The target is an ABM domain-containing protein from Burkholderiales.

Target sequence: MNITRINTFVAKDGMEKSLREFLVSIVPLVEQSQGCASCQLLQNQHKPNEFILIEAWDSVSAHKASLKNIPPEKFSVVAPMLANPPTGSYYAAQI

Starting nanobody, numbered sequentially along the chain: QVQLQESGGGLVQAGGSLRLSCAASGNSFVLYLIGWYRQAPGKEREFVAAIFISGYTFYADSVKGRFTISRDNAKNTVYLQMNSLKPEDTAVYYCASGFGTYWGQGTQVTVSS

Backbone model:
């Protein structure tokens, strides 16, 4: 049973390009995680500082398990680029 | 296909300098983020520095002020200039893309006292 994880990232002014480059660089890592079926990076067309990662996972548990292996330097590198902490939620397909 | 090849390792006395090179080949996503990690005997691999295709850099606290990461996008090559080397910098140094999605084979750096 697949679940969708949607994560939202908002760049500080002037950090949009750096945040994009960071997110692009981690998409393959997310896609290779056990239980991940796909990962898509999107940018808001009217708010270029806003990005979404849309991830398909086998389960909520698979996504949560993937978080335990995040290298700590990923957080240190991205934190100066963000206007606020990232947010995210799980979504179940209705159709 | 992504390939990363390190070079420039060797033996150097404390206080000396070395420059490591990482030649990258593959599609354009390999080039967005390239970093250096190192692993000393009996220790876990640790992050050293990273550089994005835009030139943005980030350094581990232990190497700030001594190491400089740079890139030549025309040559698809990333450099790690290591100055004021200490015996504790002795390790195998690995080039990596995407925080470890792809790895090179490593180059030995040995700093003698």
């Amino acid at each position: 049973m697949n679940i969708t994880r949607i994560n939202t990232f908002v760049a500080k002014d002037g950090m949009e390009k750096s945040l994009r480059e960071f997110l692009v660089s981690i998409v393959p890592l997310v896609e290779q995680s056990q239980g991940c079926a796909s990962c898509q990076l999107l940018q808001n067309q009217h708010k270029p500082n806003e990005f979404i990662l849309i991830e398909a996972w086998d389960s909520v548990s698979a996504h949560k398990a993937s978080l335990k292996n995040i290298p700590p330097e990923k957080f240190s590198v991205v934190a100066p680029m963000l206007a606020n902490p990232p947010t995210g939620s799980y979504y179940a397909a209705q159709i | 296909q992504v390939q990363l090849q390190e070079s420039g390792g060797g033996l150097v006395q404390a206080g000396g300098s070395l420059r490591l090179s990482c030649a990258a080949s593959g599609n354009s996503f390999v080039l967005y983020l390239i970093g250096w990690y190192r692993q000393a005997p009996g220790k876990e691999r640790e992050f050293v520095a990273a550089i994005f295709i835009s030139g943005y850099t980030f350094y581990a606290d232990s190497v700030k002020g001594r190491f400089t990461i740079s890139r030549d996008n025309a040559k698809n090559t990333v450099y790690l200039q290591m100055n004021s080397l200490k015996p504790e910098d002795t390790a195998v140094y690995y080039c990596a893309s995407g925080f470890g999605t792809y790895w090179g084979q490593g180059t030995q750096v040995t700093v003698s006292s």

All structures and changes in binding described here are computational predictions, and none was confirmed by experiment.

The first variant combined Y56R and F58A in CDR2, and the modelled interface deteriorated. In the starting design, Y56 lay against the target's M15 and M81, and F58 against its S76 and V77. With both rings gone, the nanobody could not be placed reliably. Losing aromatic cover over a largely nonpolar patch is a plausible cause, though this variant could not show which substitution was responsible. The starting design remained the parent.

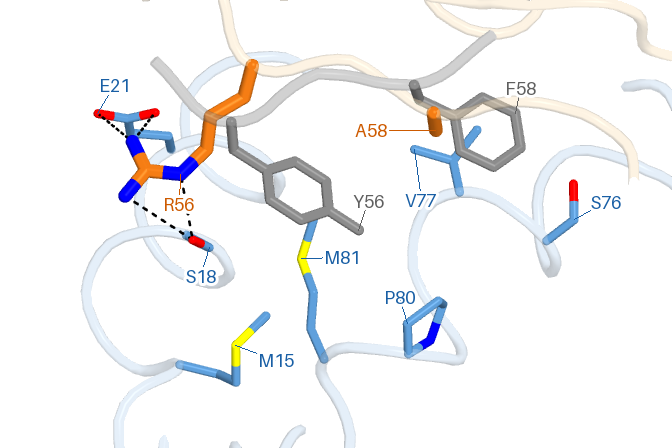
Y56R and F58A near target M15, S76, V77 and M81, with old side chains in gray, new ones in orange and target residues in blue. Dashes in these pictures mark polar contacts in a single prediction; the description keeps to bonds found in a majority of the models.

Next came Y32V in CDR1 with I53P in CDR2, and the predicted effect was positive. Y32 had rested on the target's E21 and V24, whereas the shorter valine found no consistent partner, and binder F29 also lost touch with V24. P53 stayed against E21, as the isoleucine had. Next door, binder S54 gained a contact with target K17 and a hydrogen bond to S18. Proline restricts the backbone and may have held CDR2 in a shape that suited these interactions, but the two substitutions were not tested separately. Both were carried into the new parent.

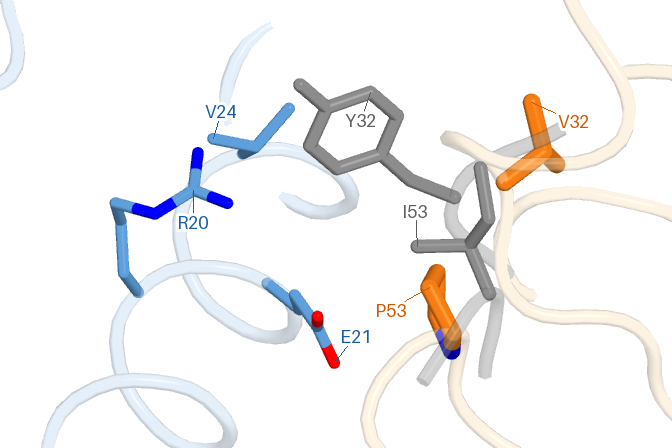
Y32V and I53P beside target R20, E21 and V24.

With F52Y in CDR2, the nanobody was predicted to bind much more weakly. F52 had sat among the target's E21, F22, V77 and M81, and the tyrosine variant had no dependable binding mode. The only chemical difference is a hydroxyl, which suggests that this mostly hydrophobic site lacked either room for it or a hydrogen-bonding partner. The parent kept F52.

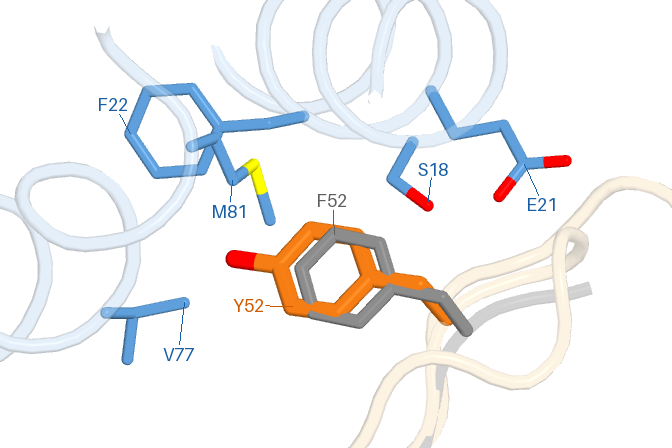
F52Y laid onto the parent's pose, with target E21, F22, V77 and M81.

S54Q in CDR2 was paired with T101Y in CDR3, and the modelled interface deteriorated sharply. S54 had touched target K17 and hydrogen-bonded to S18 and E21, using its backbone as well for E21. T101 had only grazed target L29. No convincing complex emerged for the variant. Glutamine carries its polar group farther out than serine and may have overshot those close partners, although the bulky tyrosine could also have interfered. Neither was kept.

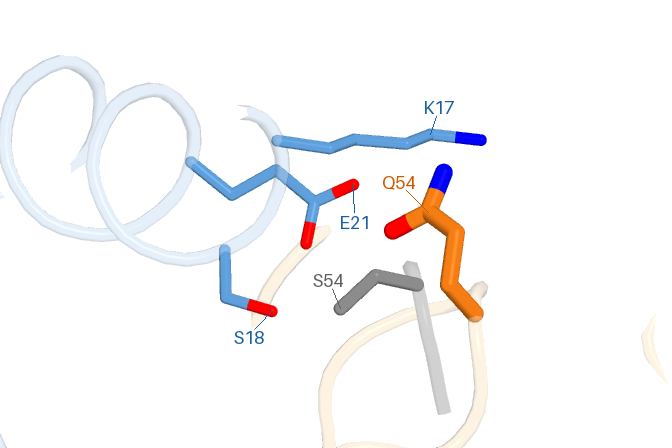
S54Q laid onto the parent's pose, with target K17, S18 and E21.

G98L in CDR3 had a negative predicted effect. The glycine had been at the margin of the target's S25 and L29. The leucine instead met target L67 and F75, with the nanobody sitting in a different orientation, while binder L33 lost S25 and binder F99 lost V77. The original arrangement probably could not accommodate a large side chain here, so the new hydrophobic contacts came at the expense of existing ones. Glycine stayed.

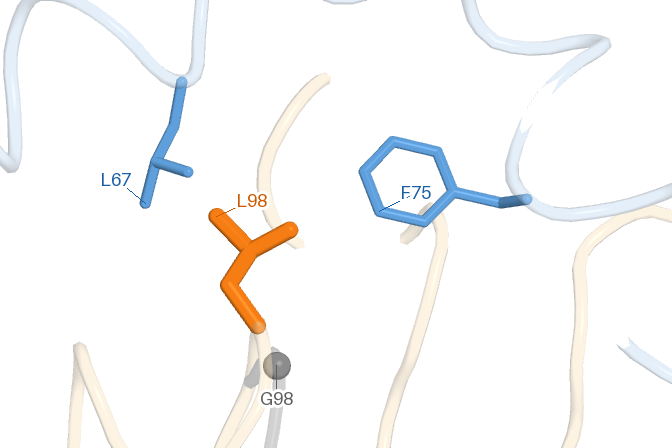
G98L with target L67 and F75, the old binder laid onto the new pose.

The G100R variant, also in CDR3, was predicted to bind more tightly. G100 had made no lasting contact, but the arginine lay against the target's P71 and formed a salt bridge with its E73. Arginine seems well suited to this spot, since its hydrocarbon stem can rest on a proline ring while its charged tip pairs with a carboxylate. E73 was already a hydrogen-bond partner of framework Y37 in the starting design. R100 became part of the parent.

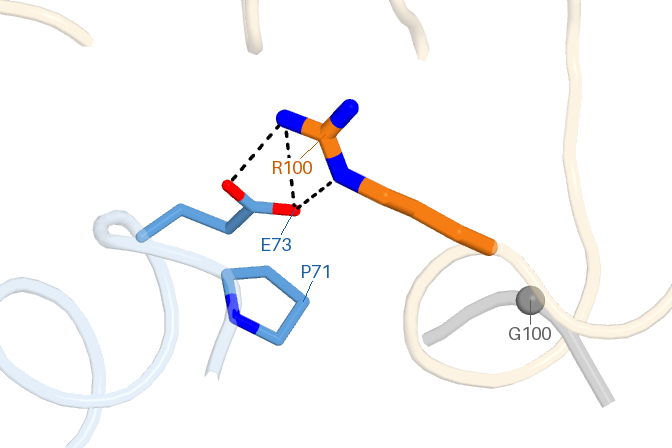
G100R next to target P71 and E73.

For the neighboring substitution F99D, the predicted effect was strongly negative. The phenylalanine had nestled among the target's F22, E73, K74 and V77, and without it the binding position became uncertain. Aspartate offers little nonpolar surface for F22 and V77 and would put a negative charge near E73, costs that nearby K74 apparently could not offset. F99 was retained.

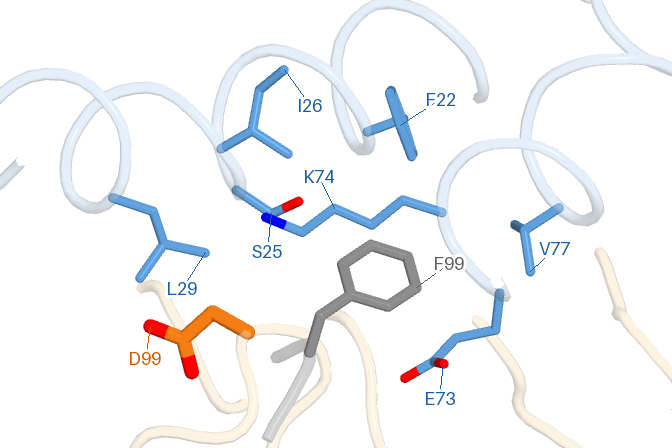
F99D laid onto the parent's pose, with target F22, E73, K74 and V77.

When V32I and F52L were introduced together, the modelled interface improved greatly. Where V32 had lacked a consistent partner, the slightly longer isoleucine reached the target's E21, V24 and S25. L52 kept the phenylalanine's contacts with E21 and F22, gave up V77 and M81, and added S18. Elsewhere on the binder, F29 regained V24, L33 met F22 and Y56 met V77. The two aliphatic side chains may have let the loops settle more snugly against the target helix, although their separate contributions are unknown. Both went into the parent.

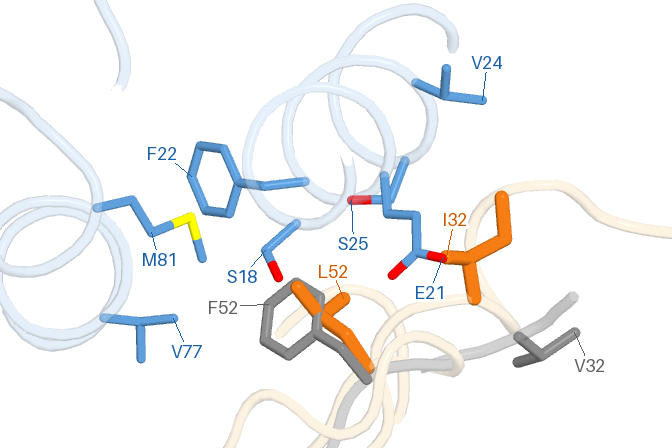
V32I and F52L with target S18, E21, F22, V24, S25, V77 and M81.

A variant carrying L33N in CDR1 and F58T in CDR2 was predicted to bind far more weakly. L33 had leaned on the target's F22, and F58 on its S76, V77 and P80. The pair of more polar replacements left no well-defined complex. Asparagine is a poor substitute for leucine against an aromatic ring, which could explain the result, but an effect of the threonine could not be excluded. The parent was unchanged.

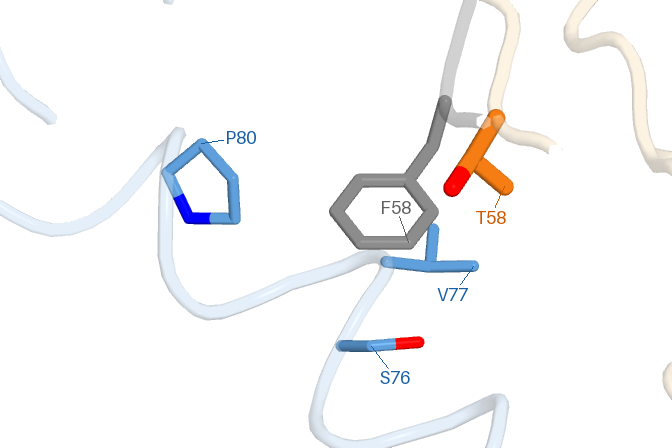
F58T beside target S76, V77 and P80.

Y56S alone made the modelled interface deteriorate severely. In this parent, Y56 spanned the target's M15, S18, V77 and M81 and hydrogen-bonded to the backbone of V77. Serine only brushed S18. CDR1 suffered too, as F29 and I32 lost target V24 and I32 lost E21, although L33 gained a backbone hydrogen bond to S25. Serine has a hydroxyl but lacks tyrosine's reach and broad face, so it probably could not brace the nanobody across this part of the surface. Y56 stayed.

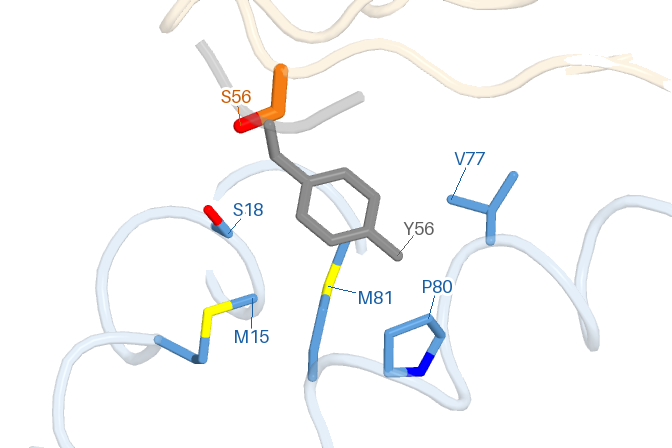
Y56S with target M15, S18, V77, P80 and M81.

F99D was then tried on the current parent, and its predicted effect was again strongly negative. F99 had still been surrounded by the target's F22, E73, K74 and V77, and the aspartate variant again lacked a reliable placement. The gains from I32 and L52 evidently did not make this CDR3 ring dispensable, and the substitution was dropped.

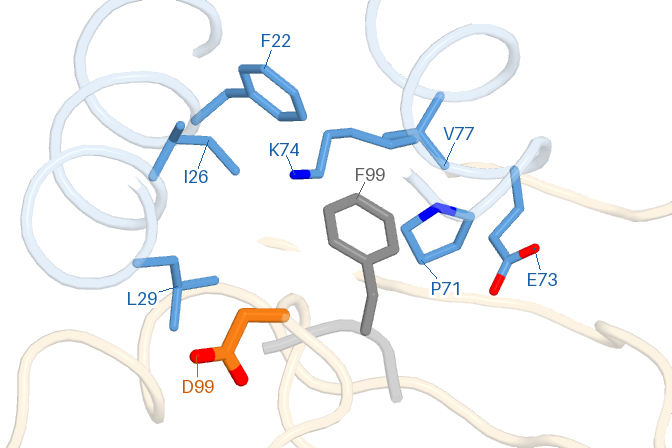
F99D laid onto the current parent's pose, with target F22, P71, E73, K74 and V77.

With L52T and Y56D, the modelled interface deteriorated markedly. T52 replaced the leucine's packing against target S18, E21 and F22 with a hydrogen bond to E21. D56 hydrogen-bonded to S18 but abandoned M15, V77 and M81. Binder L33, F58 and Y102 picked up contacts with S25, M81 and P28, respectively, while F29 and I32 suffered the same losses as with Y56S. That resemblance suggests that removing the tyrosine mattered, though it does not clear L52T. The new hydrogen bonds apparently could not repay the lost hydrophobic packing, and neither substitution was kept.

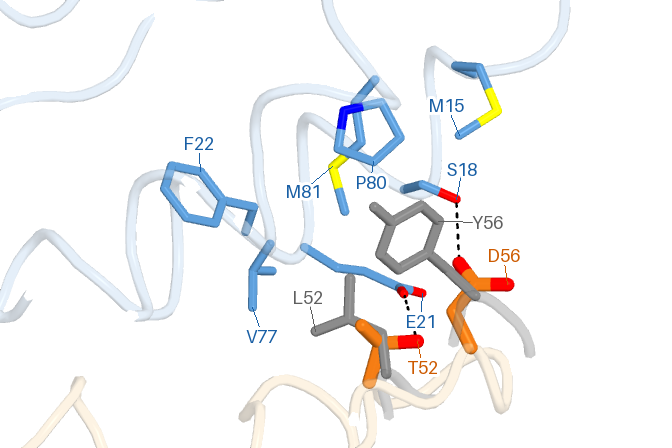
L52T and Y56D with target M15, S18, E21, F22, V77 and M81.

G98F was predicted to bind much more weakly than the parent. The glycine had only skimmed target L29, whereas the new ring lay against E73, K74 and V77, all partners of binder F99 in the parent. F99 in turn picked up S25 and L29. In CDR2, Y56 lost its hydrogen bond to the V77 backbone, and F58 lost S76 and P80. As with leucine, bulk at position 98 appeared to disturb the existing fit, so glycine remained.

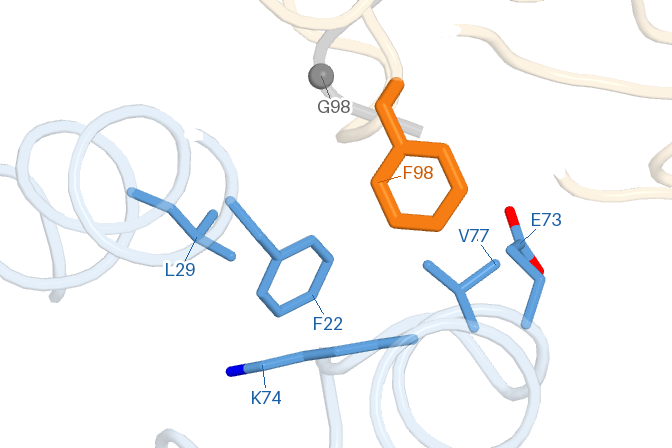
G98F with target F22, L29, E73, K74 and V77.

The combination of I32Y and F99E had a large negative predicted effect. I32 had covered the target's E21, V24 and S25, and F99 its F22, E73, K74 and V77. The variant could not be positioned with any certainty. Tyrosine at 32 had been compatible with a complex in the starting design, while an acid at 99 had twice disrupted it, so the glutamate is the likelier cause. The parent kept both of its residues.

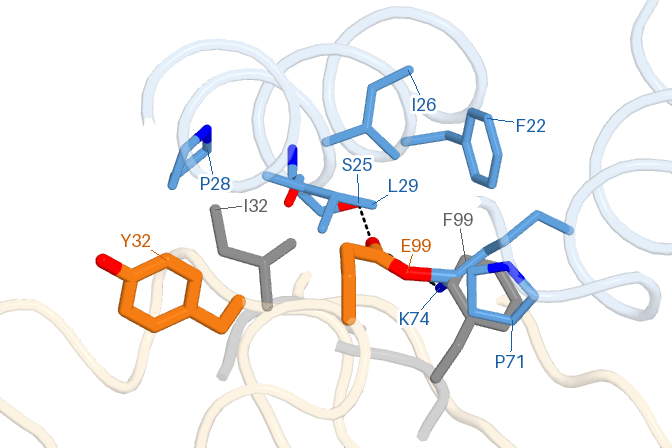
I32Y and F99E with target F22, S25, I26, P28, L29 and K74.

With F58A on its own, the modelled interface improved. The phenylalanine had touched the target's S76, V77 and P80, and alanine retained just V77, while binder F99 gained a contact with P71. The contacts alone do not explain the gain, though removing the ring may have let the nanobody seat itself more comfortably. In hindsight, this points toward Y56R and L33N as the harmful partners in the earlier pairs involving position 58, with the caveats that the first had a different parent and the second used threonine. A58 was carried forward.

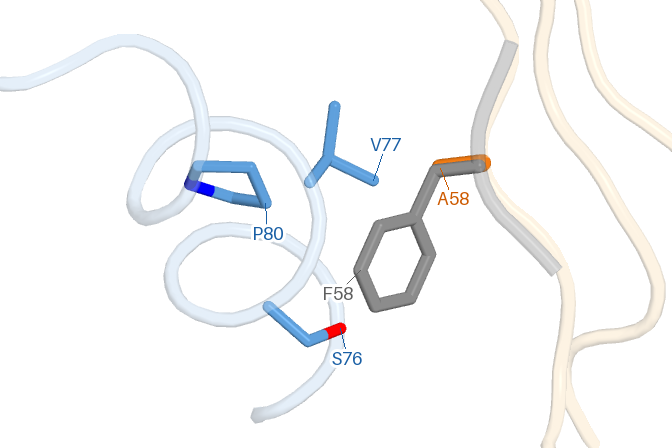
F58A beside target S76, V77 and P80.

The Y56W variant was predicted to bind far more weakly. Tryptophan preserved the tyrosine's contacts with target M15, S18 and M81 and its hydrogen bond to the V77 backbone, but exchanged packing against V77 for P80. In CDR1, V30 lost target L29 and L33 lost F22. These changes only partly account for so large a drop; the wider ring may have nudged the whole nanobody out of its preferred seat. Tyrosine was retained.

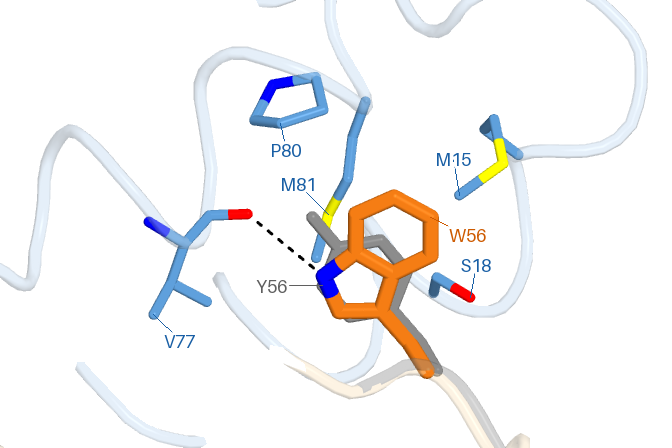
Y56W with target M15, S18, V77, P80 and M81.

The best design overall was therefore the F58A variant, which differed from the start by Y32I, F52L, I53P, F58A and G100R. It had a confidently modelled interface and was predicted to bind much more tightly than the starting nanobody.

Final sequence: QVQLQESGGGLVQAGGSLRLSCAASGNSFVLILIGWYRQAPGKEREFVAAILPSGYTAYADSVKGRFTISRDNAKNTVYLQMNSLKPEDTAVYYCASGFRTYWGQGTQVTVSS

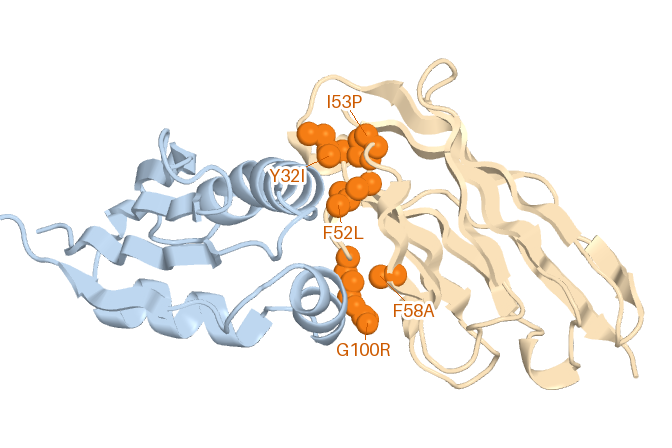
The final complex, with the target in pale blue, the binder in pale orange and the side chains that differ from the start as orange spheres.

For this target, the predictions favor a closely fitted hydrophobic center around its F22, V77 and M81. On the binder, that means phenylalanine at 99 against F22 and V77, and tyrosine specifically at 56, bridging M15 and M81 while bonding to the V77 backbone. They also favor medium aliphatic side chains, I32, L33 and L52, along the target helix around E21 to S25, though the evidence for these came from paired substitutions.

The favored polar interactions flank that center. Binder S54, beside P53, hydrogen-bonds to target S18 and E21, while Y37 and the positively charged R100 engage target E73. Small residues are preferred at binder positions 58 and 98. The predictions argue against acids at 99, tyrosine at 52, smaller polar residues or tryptophan at 56, and bulky side chains at 98, even when these make new contacts of their own.